# Nanobody design against a Xanthomonas tail assembly chaperone

The target is a tail assembly chaperone from Xanthomonas, and the sequence used may be a single domain of it. The site is a mostly helical surface on which nonpolar side chains lie among polar and charged ones.

Target sequence: MSIKRGQAPKKIAAPLKFAGVAEKFQLDVVFINRKPSEVDALIAEGKSVSEVILFLLDSWDTDYPLSVEGINELEDDHMGVCQGIIQGYYRARRVDLEKN

Starting nanobody (VHH): QVKLEESGGGSVQTGGSLRLTCAASGRVEFIGAMGWFRQAPGKEREFVSGIDFVDDEIGYADSVKGRFTISRDNAKNTVDLQMNSLKPEDTAIYYCAAALWVFSLDDESEYKYWGQGTQVTVSS

Predicted complex (target, then binder):
């Protein structure tokens, strides 16, 4: 069946797995499927990484508040998580030509 | 903004080795790909090697395959280019470049951030 307008997923559930020297954990998120141009615009406006992440997230499975403050708190406690969320977003929405 | 700083350039004899490092600073959380390009005198800038950060895909120009190795430090926002078996034809200014994301690693038009370049000279 061919692809048609309006069939792009509006939300994407993604399990994000993190590992460091001292810890391993999983953060289950639901991303909002934003246009690349919308994300680019926020970055160009100088929005913080936490503001961009809040724009990308519908929900997550942690008791940290889904807010700029809660995202900053999560990063303070688990350094590198914000970069991982951003990379997880791009991975979750990306399509690739199927091999074989 | 993202700032890129190259280091490790210099002069070496044919058959020698050099290691280039590119350090990214600033808003590095948004970087989705990094690469190396080079420009020899009188030539157009050409792709050397790159890494797609989203899937860790690595690309090399045919002219450097088997001689150059690109690597990334996961904890640092640095990308290294180990250059072995250097030839006079490798003489060029080497530029580090970064993008939020790329469709093709070797398409220089997709890279939005560029370093100032570092000279590599390979003598006979």
């Amino acid at each position: 069946m061919s692809i048609k307008r309006g069939q792009a997923p509006k939300k994407i559930a993604a399990p994000l797995k993190f590992a460091g020297v001292a810890e391993k954990f999983q953060l289950d998120v639901v991303f909002i499927n934003r246009k690349p141009s919308e994300v680019d615009a926020l970055i160009a406006e100088g929005k913080s990484v936490s503001e961009v992440i809040l724009f990308l997230l519908d929900s997550w499975d942690t008791d940290y508040p889904l807010s700029v403050e809660g995202i900053n708190e999560l990063e303070d406690d688990h350094m590198g998580v914000c970069q991982g969320i951003i990379q997880g977003y791009y991975r979750a929405r990306r399509v690739d030509l199927e091999k074989n | 903004q993202v700032k890129l700083e190259e280091s490790g350039g210099g002069s070496v004899q044919t058959g020698g080795s050099l290691r280039l490092t590119c350090a990214a600073s600033g808003r590095v959380e948004f970087i989705g790909a990094m690469g190396w390009f080079r420009q020899a005198p009188g030539k157009e800038r050409e792709f050397v090697s790159g890494i797609d950060f989203v899937d860790d895909e690595i690309g090399y120009a045919d002219s450097v395959k088997g001689r150059f190795t690109i690597s990334r430090d996961n904890a640092k926002n640095t990308v290294d280019l180990q250059m072995n078996s250097l030839k006079p034809e490798d003489t060029a200014i080497y530029y580090c470049a970064a993008a939020l994301w790329v469709f093709s690693l070797d398409d220089e038009s997709e890279y939005k951030y560029w370093g100032q370049g570092t000279q590599v000279t390979v003598s006979s």

All structures and binding outcomes here are computed, and none has been checked by experiment. Residues are numbered sequentially along each chain, not by an antibody convention. Mutations are always in the binder, and each candidate is made from the running best.

In the starting model, the binder's CDR1 lies against the target's Ile43, Val49, Val52 and Ile86, while CDR2 reaches Tyr90, Arg91 and Arg94. Binder framework residue Asn77 hydrogen-bonds to the target's Gln83.

Candidate 1. Glu29Phe replaces a CDR1 glutamate that rests against the target's Val49 and Gln83. Judged against the running best, the variant's predicted hold on the target is looser. It has no reliable placement, so its contacts are unknown. A rigid aromatic ring may be too bulky for this spot. The starting design stays.

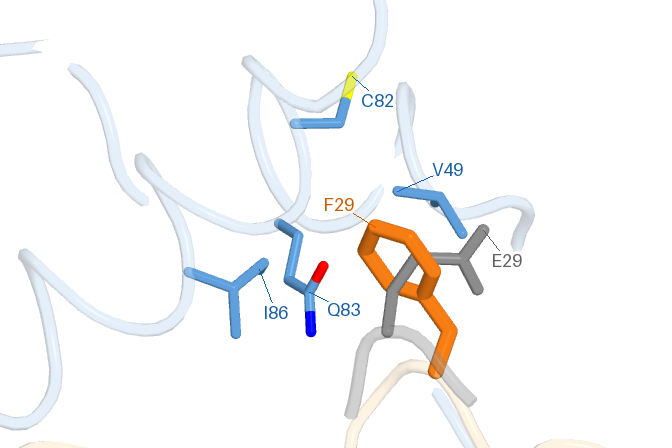
Glu29Phe beside the target's Val49, Cys82, Gln83 and Ile86, with the old side chain gray, the new one orange and target residues blue. Throughout, dashed lines are the polar contacts of just the one model drawn; a bond that most other predictions lack is treated as absent in the text.

Candidate 2. Asp52His changes a CDR2 aspartate that forms a salt bridge with the target's Arg94. The variant is predicted to bind about as strongly as the running best. Its position on the target is uncertain, but the result suggests that a negative charge at 52 is dispensable. The mutation is not kept.

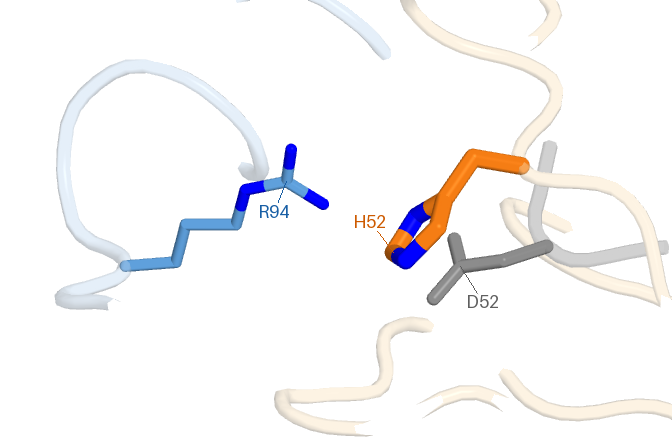
Asp52His next to the target's Arg94.

Candidate 3. Arg27Tyr + Glu29Thr + Phe30Val + Val54Tyr alters CDR1 and CDR2. Arg27 hydrogen-bonds to the backbone of the target's Ile43 and Lys47, Glu29 meets Val49 and Gln83, and Phe30 covers the nonpolar patch of Ile43, Val49, Val52 and Ile86. Val54 lies against the target's Tyr90 and Arg91, with a backbone hydrogen bond to the latter. The set makes predicted binding weaker and is dropped. No dependable pose emerges. Valine would cover less of the patch than phenylalanine, though any of the mutations could be responsible.

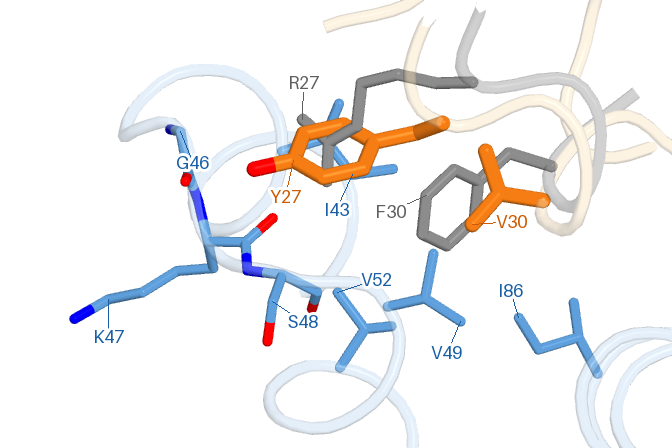
Arg27Tyr and Phe30Val with the target's Ile43, Lys47, Val49, Val52 and Ile86.

Candidate 4. Phe30Leu + Ile31Tyr + Asp55Asn + Leu100Glu spans all three CDRs. Phe30 sits on the nonpolar patch, Ile31 grazes the target's Gln87, Asp55 pairs with its Arg94, and Leu100 lightly brushes its Asp40, Ile43 and Tyr90. Relative to the running best, this is predicted to be a poorer binder, and it is set aside. The model cannot place it with confidence. Losing the ring, neutralizing Asp55 and bringing a negative charge near the target's Asp40 are all plausible costs.

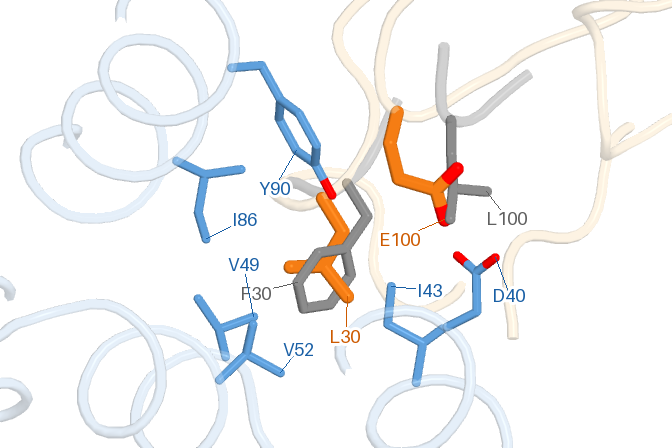
Phe30Leu and Leu100Glu with the target's Asp40, Ile43, Val49, Val52, Ile86 and Tyr90.

Candidate 5. Asp55Tyr replaces the other CDR2 aspartate that forms a salt bridge with the target's Arg94. The modelled hold is neither clearly firmer nor looser. Tyr55 lies against the target's Arg91 and Arg94. Aromatic rings pack well against arginine, which may make up for the lost charge pair. Asp55 is retained.

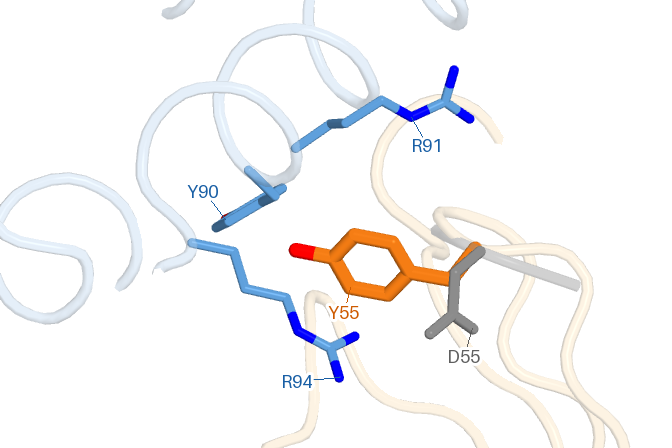
Asp55Tyr near the target's Tyr90, Arg91 and Arg94.

Candidate 6. Glu29Asn + Phe30Met + Phe53Thr + Val54Tyr changes neighboring pairs in CDR1 and CDR2. Glu29 touches the target's Val49 and Gln83, Phe30 the nonpolar patch, and Val54 Tyr90 and Arg91, while Phe53 only just reaches Gln87. The variant is expected to bind less strongly than the running best and is discarded. Its pose is unresolved. Flexible methionine may be a poor substitute for a flat ring, and tyrosine may crowd position 54, but neither is tested alone.

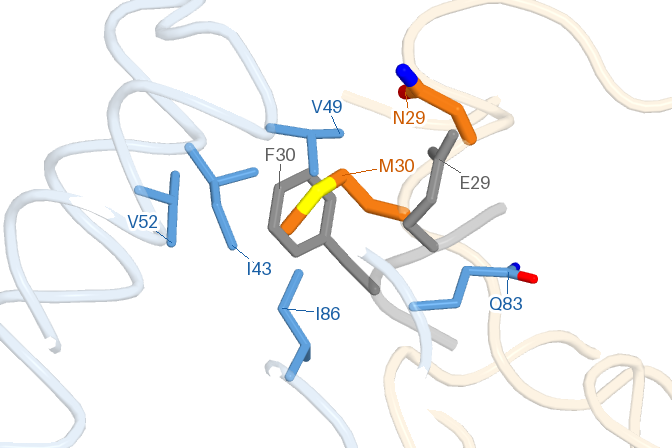
Phe30Met and Glu29Asn with the target's Ile43, Val49, Val52, Gln83 and Ile86.

Candidate 7. Phe30Leu + Asp52Ser replaces the ring on the nonpolar patch and an aspartate paired with the target's Arg94. The pair makes predicted binding weaker and is not kept. There is no trustworthy pose to inspect. Since candidate 2 tolerates losing the charge at 52, the missing ring is the likelier cause, although serine could contribute.

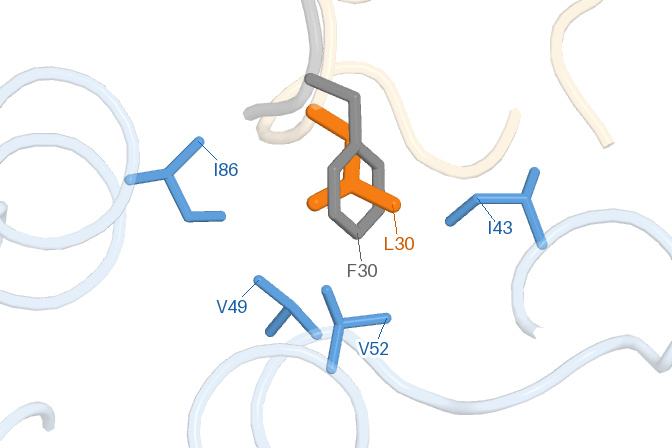
Phe30Leu against the target's Ile43, Val49, Val52 and Ile86.

Candidate 8. Arg27Ser shortens the CDR1 side chain that hydrogen-bonds to the backbone of the target's Ile43 and Lys47. This gives a better predicted binder, which becomes the running best. Ser27 makes no lasting contact itself. However, the binder's Phe30 and Ile31 gain backbone hydrogen bonds to the target's Tyr90 and Gln87 respectively, and Val54 now touches Arg94. Releasing the long arginine may let CDR1 settle more favorably against the helix.

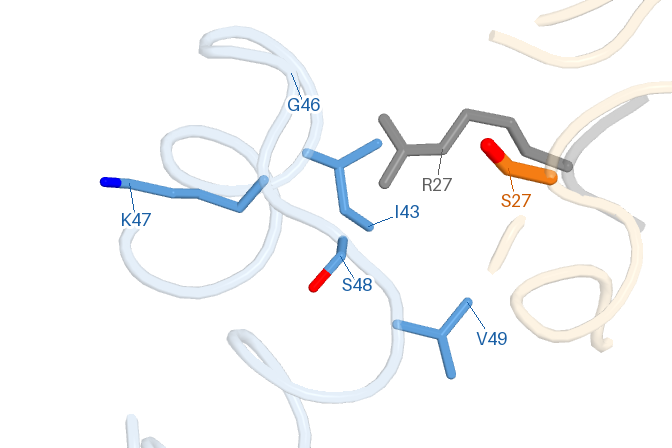
Arg27Ser beside the target's Ile43, Gly46, Lys47, Ser48 and Val49.

Candidate 9. Leu100Arg puts a positive charge in CDR3, where the leucine now rests on the target's Ile43. The predicted hold is looser, so Leu100 stays. The variant cannot be placed reliably, and the contacts do not explain the loss. In this sequence context, arginine apparently does not make up for the leucine it replaces.

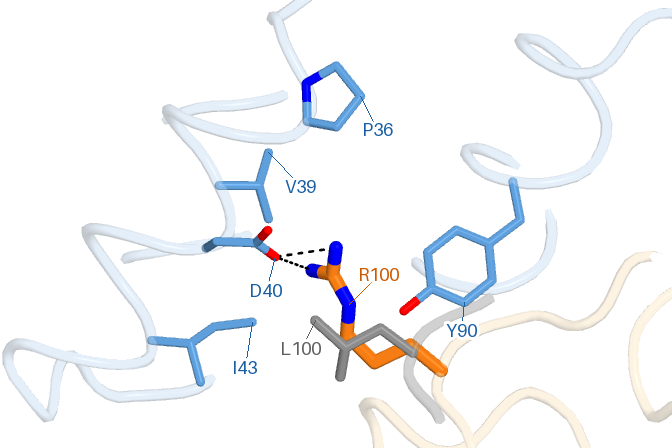
Leu100Arg near the target's Pro36, Val39, Asp40, Ile43 and Tyr90.

Candidate 10. Phe30Lys + Ile31Leu + Val54Gln + Tyr113Ser again reaches all three CDRs. Phe30 covers the nonpolar patch and bonds through its backbone to the target's Tyr90, and Ile31 bonds likewise to Gln87. Val54 touches the target's Tyr90, Arg91 and Arg94, while Tyr113 has no persistent partner. The variant is predicted to bind far less strongly than the running best and is dropped. No firm pose is found. A charged lysine on the nonpolar patch is a likely cost, though not an isolated one.

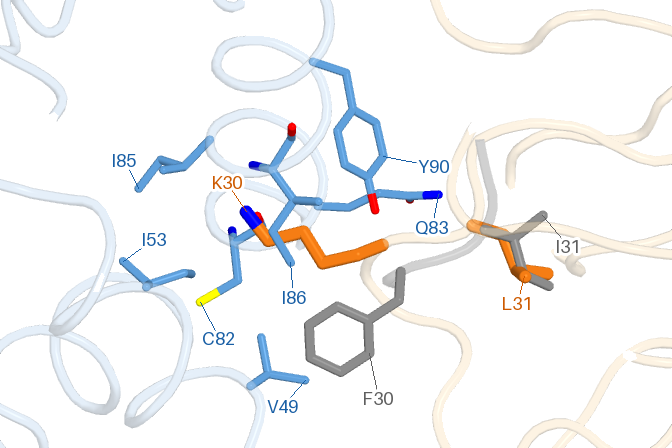
Phe30Lys and Ile31Leu laid onto the earlier design's pose, with the target's Val49, Ile53, Gln83, Ile86 and Tyr90.

Candidate 11. Phe30Tyr + Val54Ala adds a hydroxyl to the ring on the nonpolar patch and trims the valine that touches the target's Tyr90, Arg91 and Arg94. The pair makes predicted binding much weaker and is not carried forward. With no reliable pose, the loss is unexplained by contacts and cannot be assigned to either mutation.

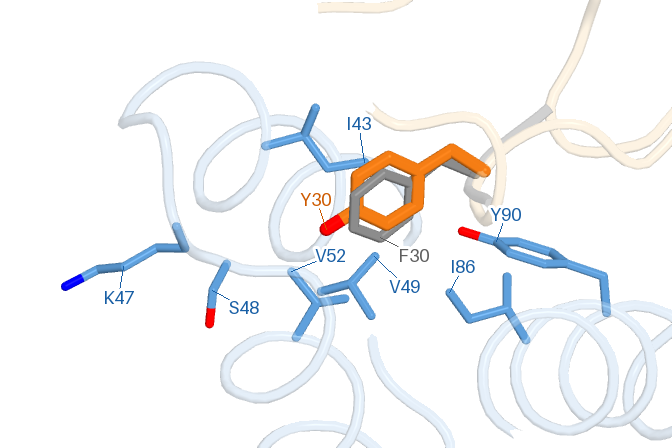
Phe30Tyr with the target's Ile43, Val49, Val52, Ile86 and Tyr90.

Candidate 12. Glu29Ile + Phe30Tyr + Gly32Ser + Asp52His changes CDR1 and CDR2. Glu29 meets the target's Val49 and Gln83, Phe30 covers the patch, Gly32 skims Gln87 and Tyr90, and Asp52 pairs with Arg94. The result is a better predicted binder and the new running best. Ile29 touches the target's Val49, Cys82, Gln83 and Ile86, while Tyr30 gives up Val49 but keeps the rest of the patch and the backbone bond to Tyr90. Ser32 rests on the target's Tyr90, and His52 on its Arg94. The binder's Glu57 takes up a salt bridge with Arg94 as Val54 loses contact with it, and binder Trp101 gains contact with the target's Val39 and a hydrogen bond to Asp40. Ile29 and Tyr30 may cover the patch well together, which could explain why tyrosine is accepted here, but the credit belongs to the whole set.

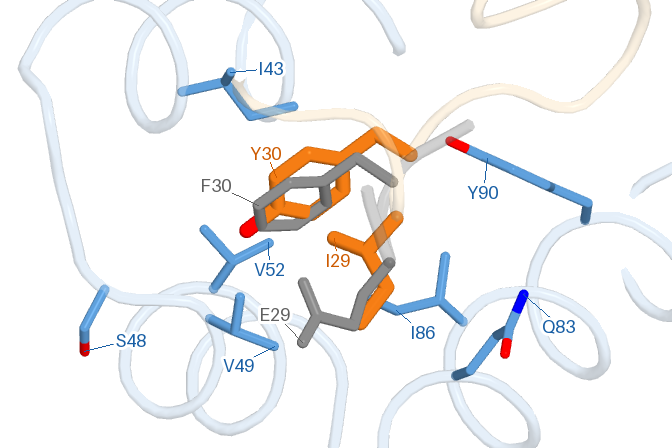
Phe30Tyr and Glu29Ile with the target's Ile43, Val49, Val52, Gln83, Ile86 and Tyr90.

Candidate 13. In Val28Ile + Ile29Asp + Val54Met + Leu100Phe, the old Val28 has no stable contact, and Ile29 lies on the target's Val49, Cys82, Gln83 and Ile86. Val54 meets the target's Tyr90 and Arg91, and Leu100 grazes Asp40, Ile43 and Tyr90. The predicted hold is far looser, and the running best stands. The pose is uncertain. A short, charged aspartate probably cannot replace the packing of Ile29, and the larger side chains elsewhere may add crowding.

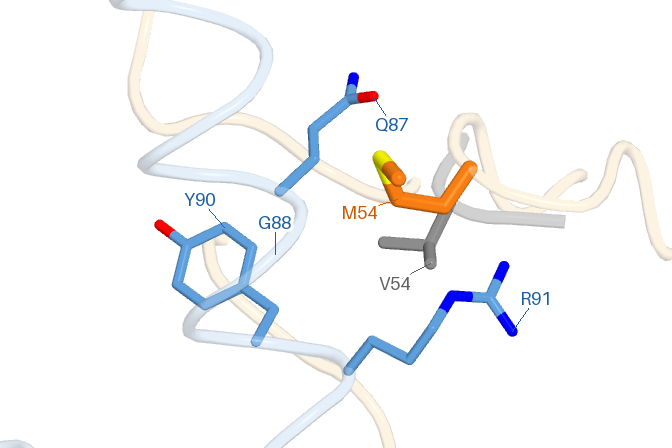
Val54Met laid onto the earlier design's pose, beside the target's Gln87, Gly88, Tyr90 and Arg91.

Candidate 14. Val54Ala + Leu100Arg trims the valine that lies against the target's Tyr90 and Arg91 and replaces the leucine that brushes Asp40, Ile43 and Tyr90. The variant is predicted to bind more strongly than the running best and takes its place. Ala54 sits against the target's Gln87, while Arg100 forms a salt bridge with Asp40 and lies along Ile43. The binder's Trp101 also packs against Asp40, although its Glu57 comes near the like-charged target Asp96. Both mutations appeared in weaker predicted binders, candidates 9 and 11, so their value seems to depend on each other or on the changes from candidate 12.

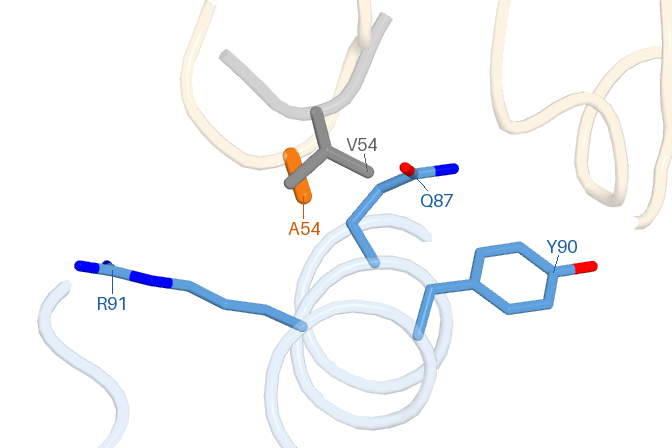
Val54Ala near the target's Gln87, Tyr90 and Arg91.

Candidate 15. Phe103Gly removes a CDR3 ring that has no consistent contact with the target. It makes predicted binding much stronger and is carried forward. Gly103 only grazes the target's Arg94. The binder's Asp55 gains a salt bridge with the target's Arg91, while Glu57 loses both its bridge to Arg94 and its unfavorable approach to Asp96. The effect is probably indirect, with less bulk or a more flexible backbone letting the loops readjust.

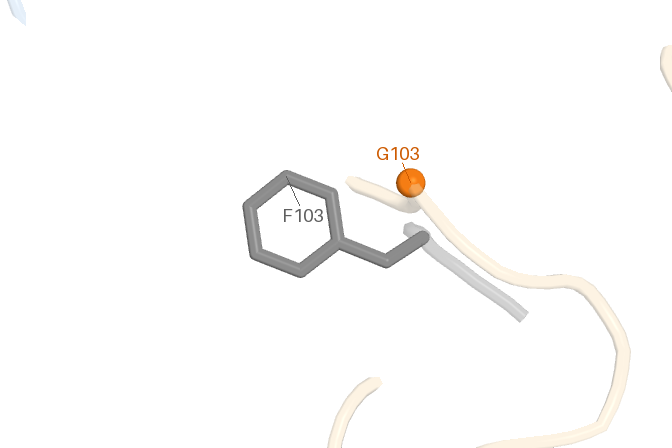
Phe103Gly, with no target residue close enough to be drawn.

Candidate 16. Trp101Ile replaces a CDR3 tryptophan that lies against the target's Pro36, Val39, Asp40, Tyr89 and Tyr90 and hydrogen-bonds to Asp40. The variant is predicted to be a far poorer binder and is not kept. Ile101 reaches only Pro36 and Tyr90, and the binder's Tyr30 loses its backbone bond to the target's Tyr90. This single mutation suggests that the site needs the indole's breadth, its hydrogen-bond donor, or both.

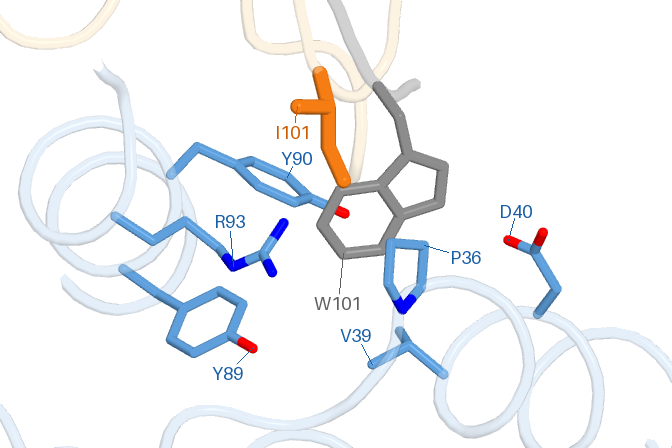
Trp101Ile among the target's Pro36, Val39, Asp40, Tyr89, Tyr90 and Arg93.

The overall best is candidate 15, carrying Arg27Ser + Glu29Ile + Phe30Tyr + Gly32Ser + Asp52His + Val54Ala + Leu100Arg + Phe103Gly. It is predicted to bind far better than the start, and its interface is modelled with confidence.

Final sequence: QVKLEESGGGSVQTGGSLRLTCAASGSVIYISAMGWFRQAPGKEREFVSGIHFADDEIGYADSVKGRFTISRDNAKNTVDLQMNSLKPEDTAIYYCAAARWVGSLDDESEYKYWGQGTQVTVSS

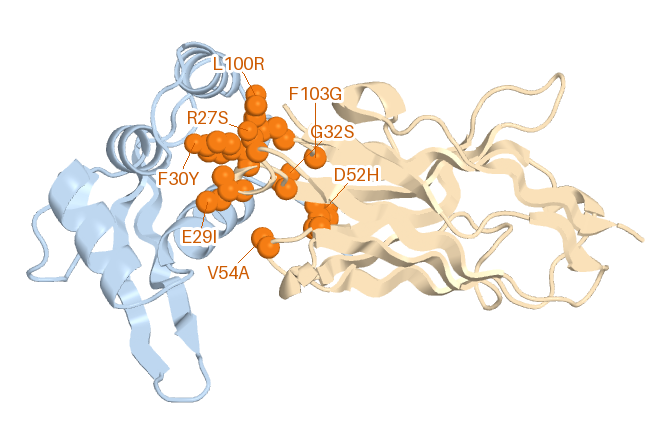
The final complex, with the target pale blue, the binder pale orange and the side chains that differ from the start shown as orange spheres.

Against this target, the predictions favor aromatic side chains at two binder positions. Trp101 spans the target's Pro36, Val39, Tyr89 and Tyr90 and hydrogen-bonds to Asp40. A ring at 30 covers the target's Ile43, Val52 and Ile86, with Ile29 beside it on Val49. Small residues at binder positions 32 and 54 fit against the target's Tyr90 and Gln87, where the backbones of binder residues 30, 31 and 54 also form hydrogen bonds.

The favored design complements the surrounding charges, with Arg100 facing the target's Asp40 and Asp55 facing Arg91 and Arg94. Salt bridges alone seem to count for less than fit, since Arg100 is unfavorable in an earlier context and the aspartates at 52 and 55 can each be replaced with little predicted change. Serine at 27 and glycine at 103 are favored despite making little or no contact.

The predictions argue against isoleucine in place of Trp101 and phenylalanine at 29. They also discourage a nonaromatic residue at 30, a short polar residue at 29 and anything larger than valine at 54, although that evidence comes only from combined mutations.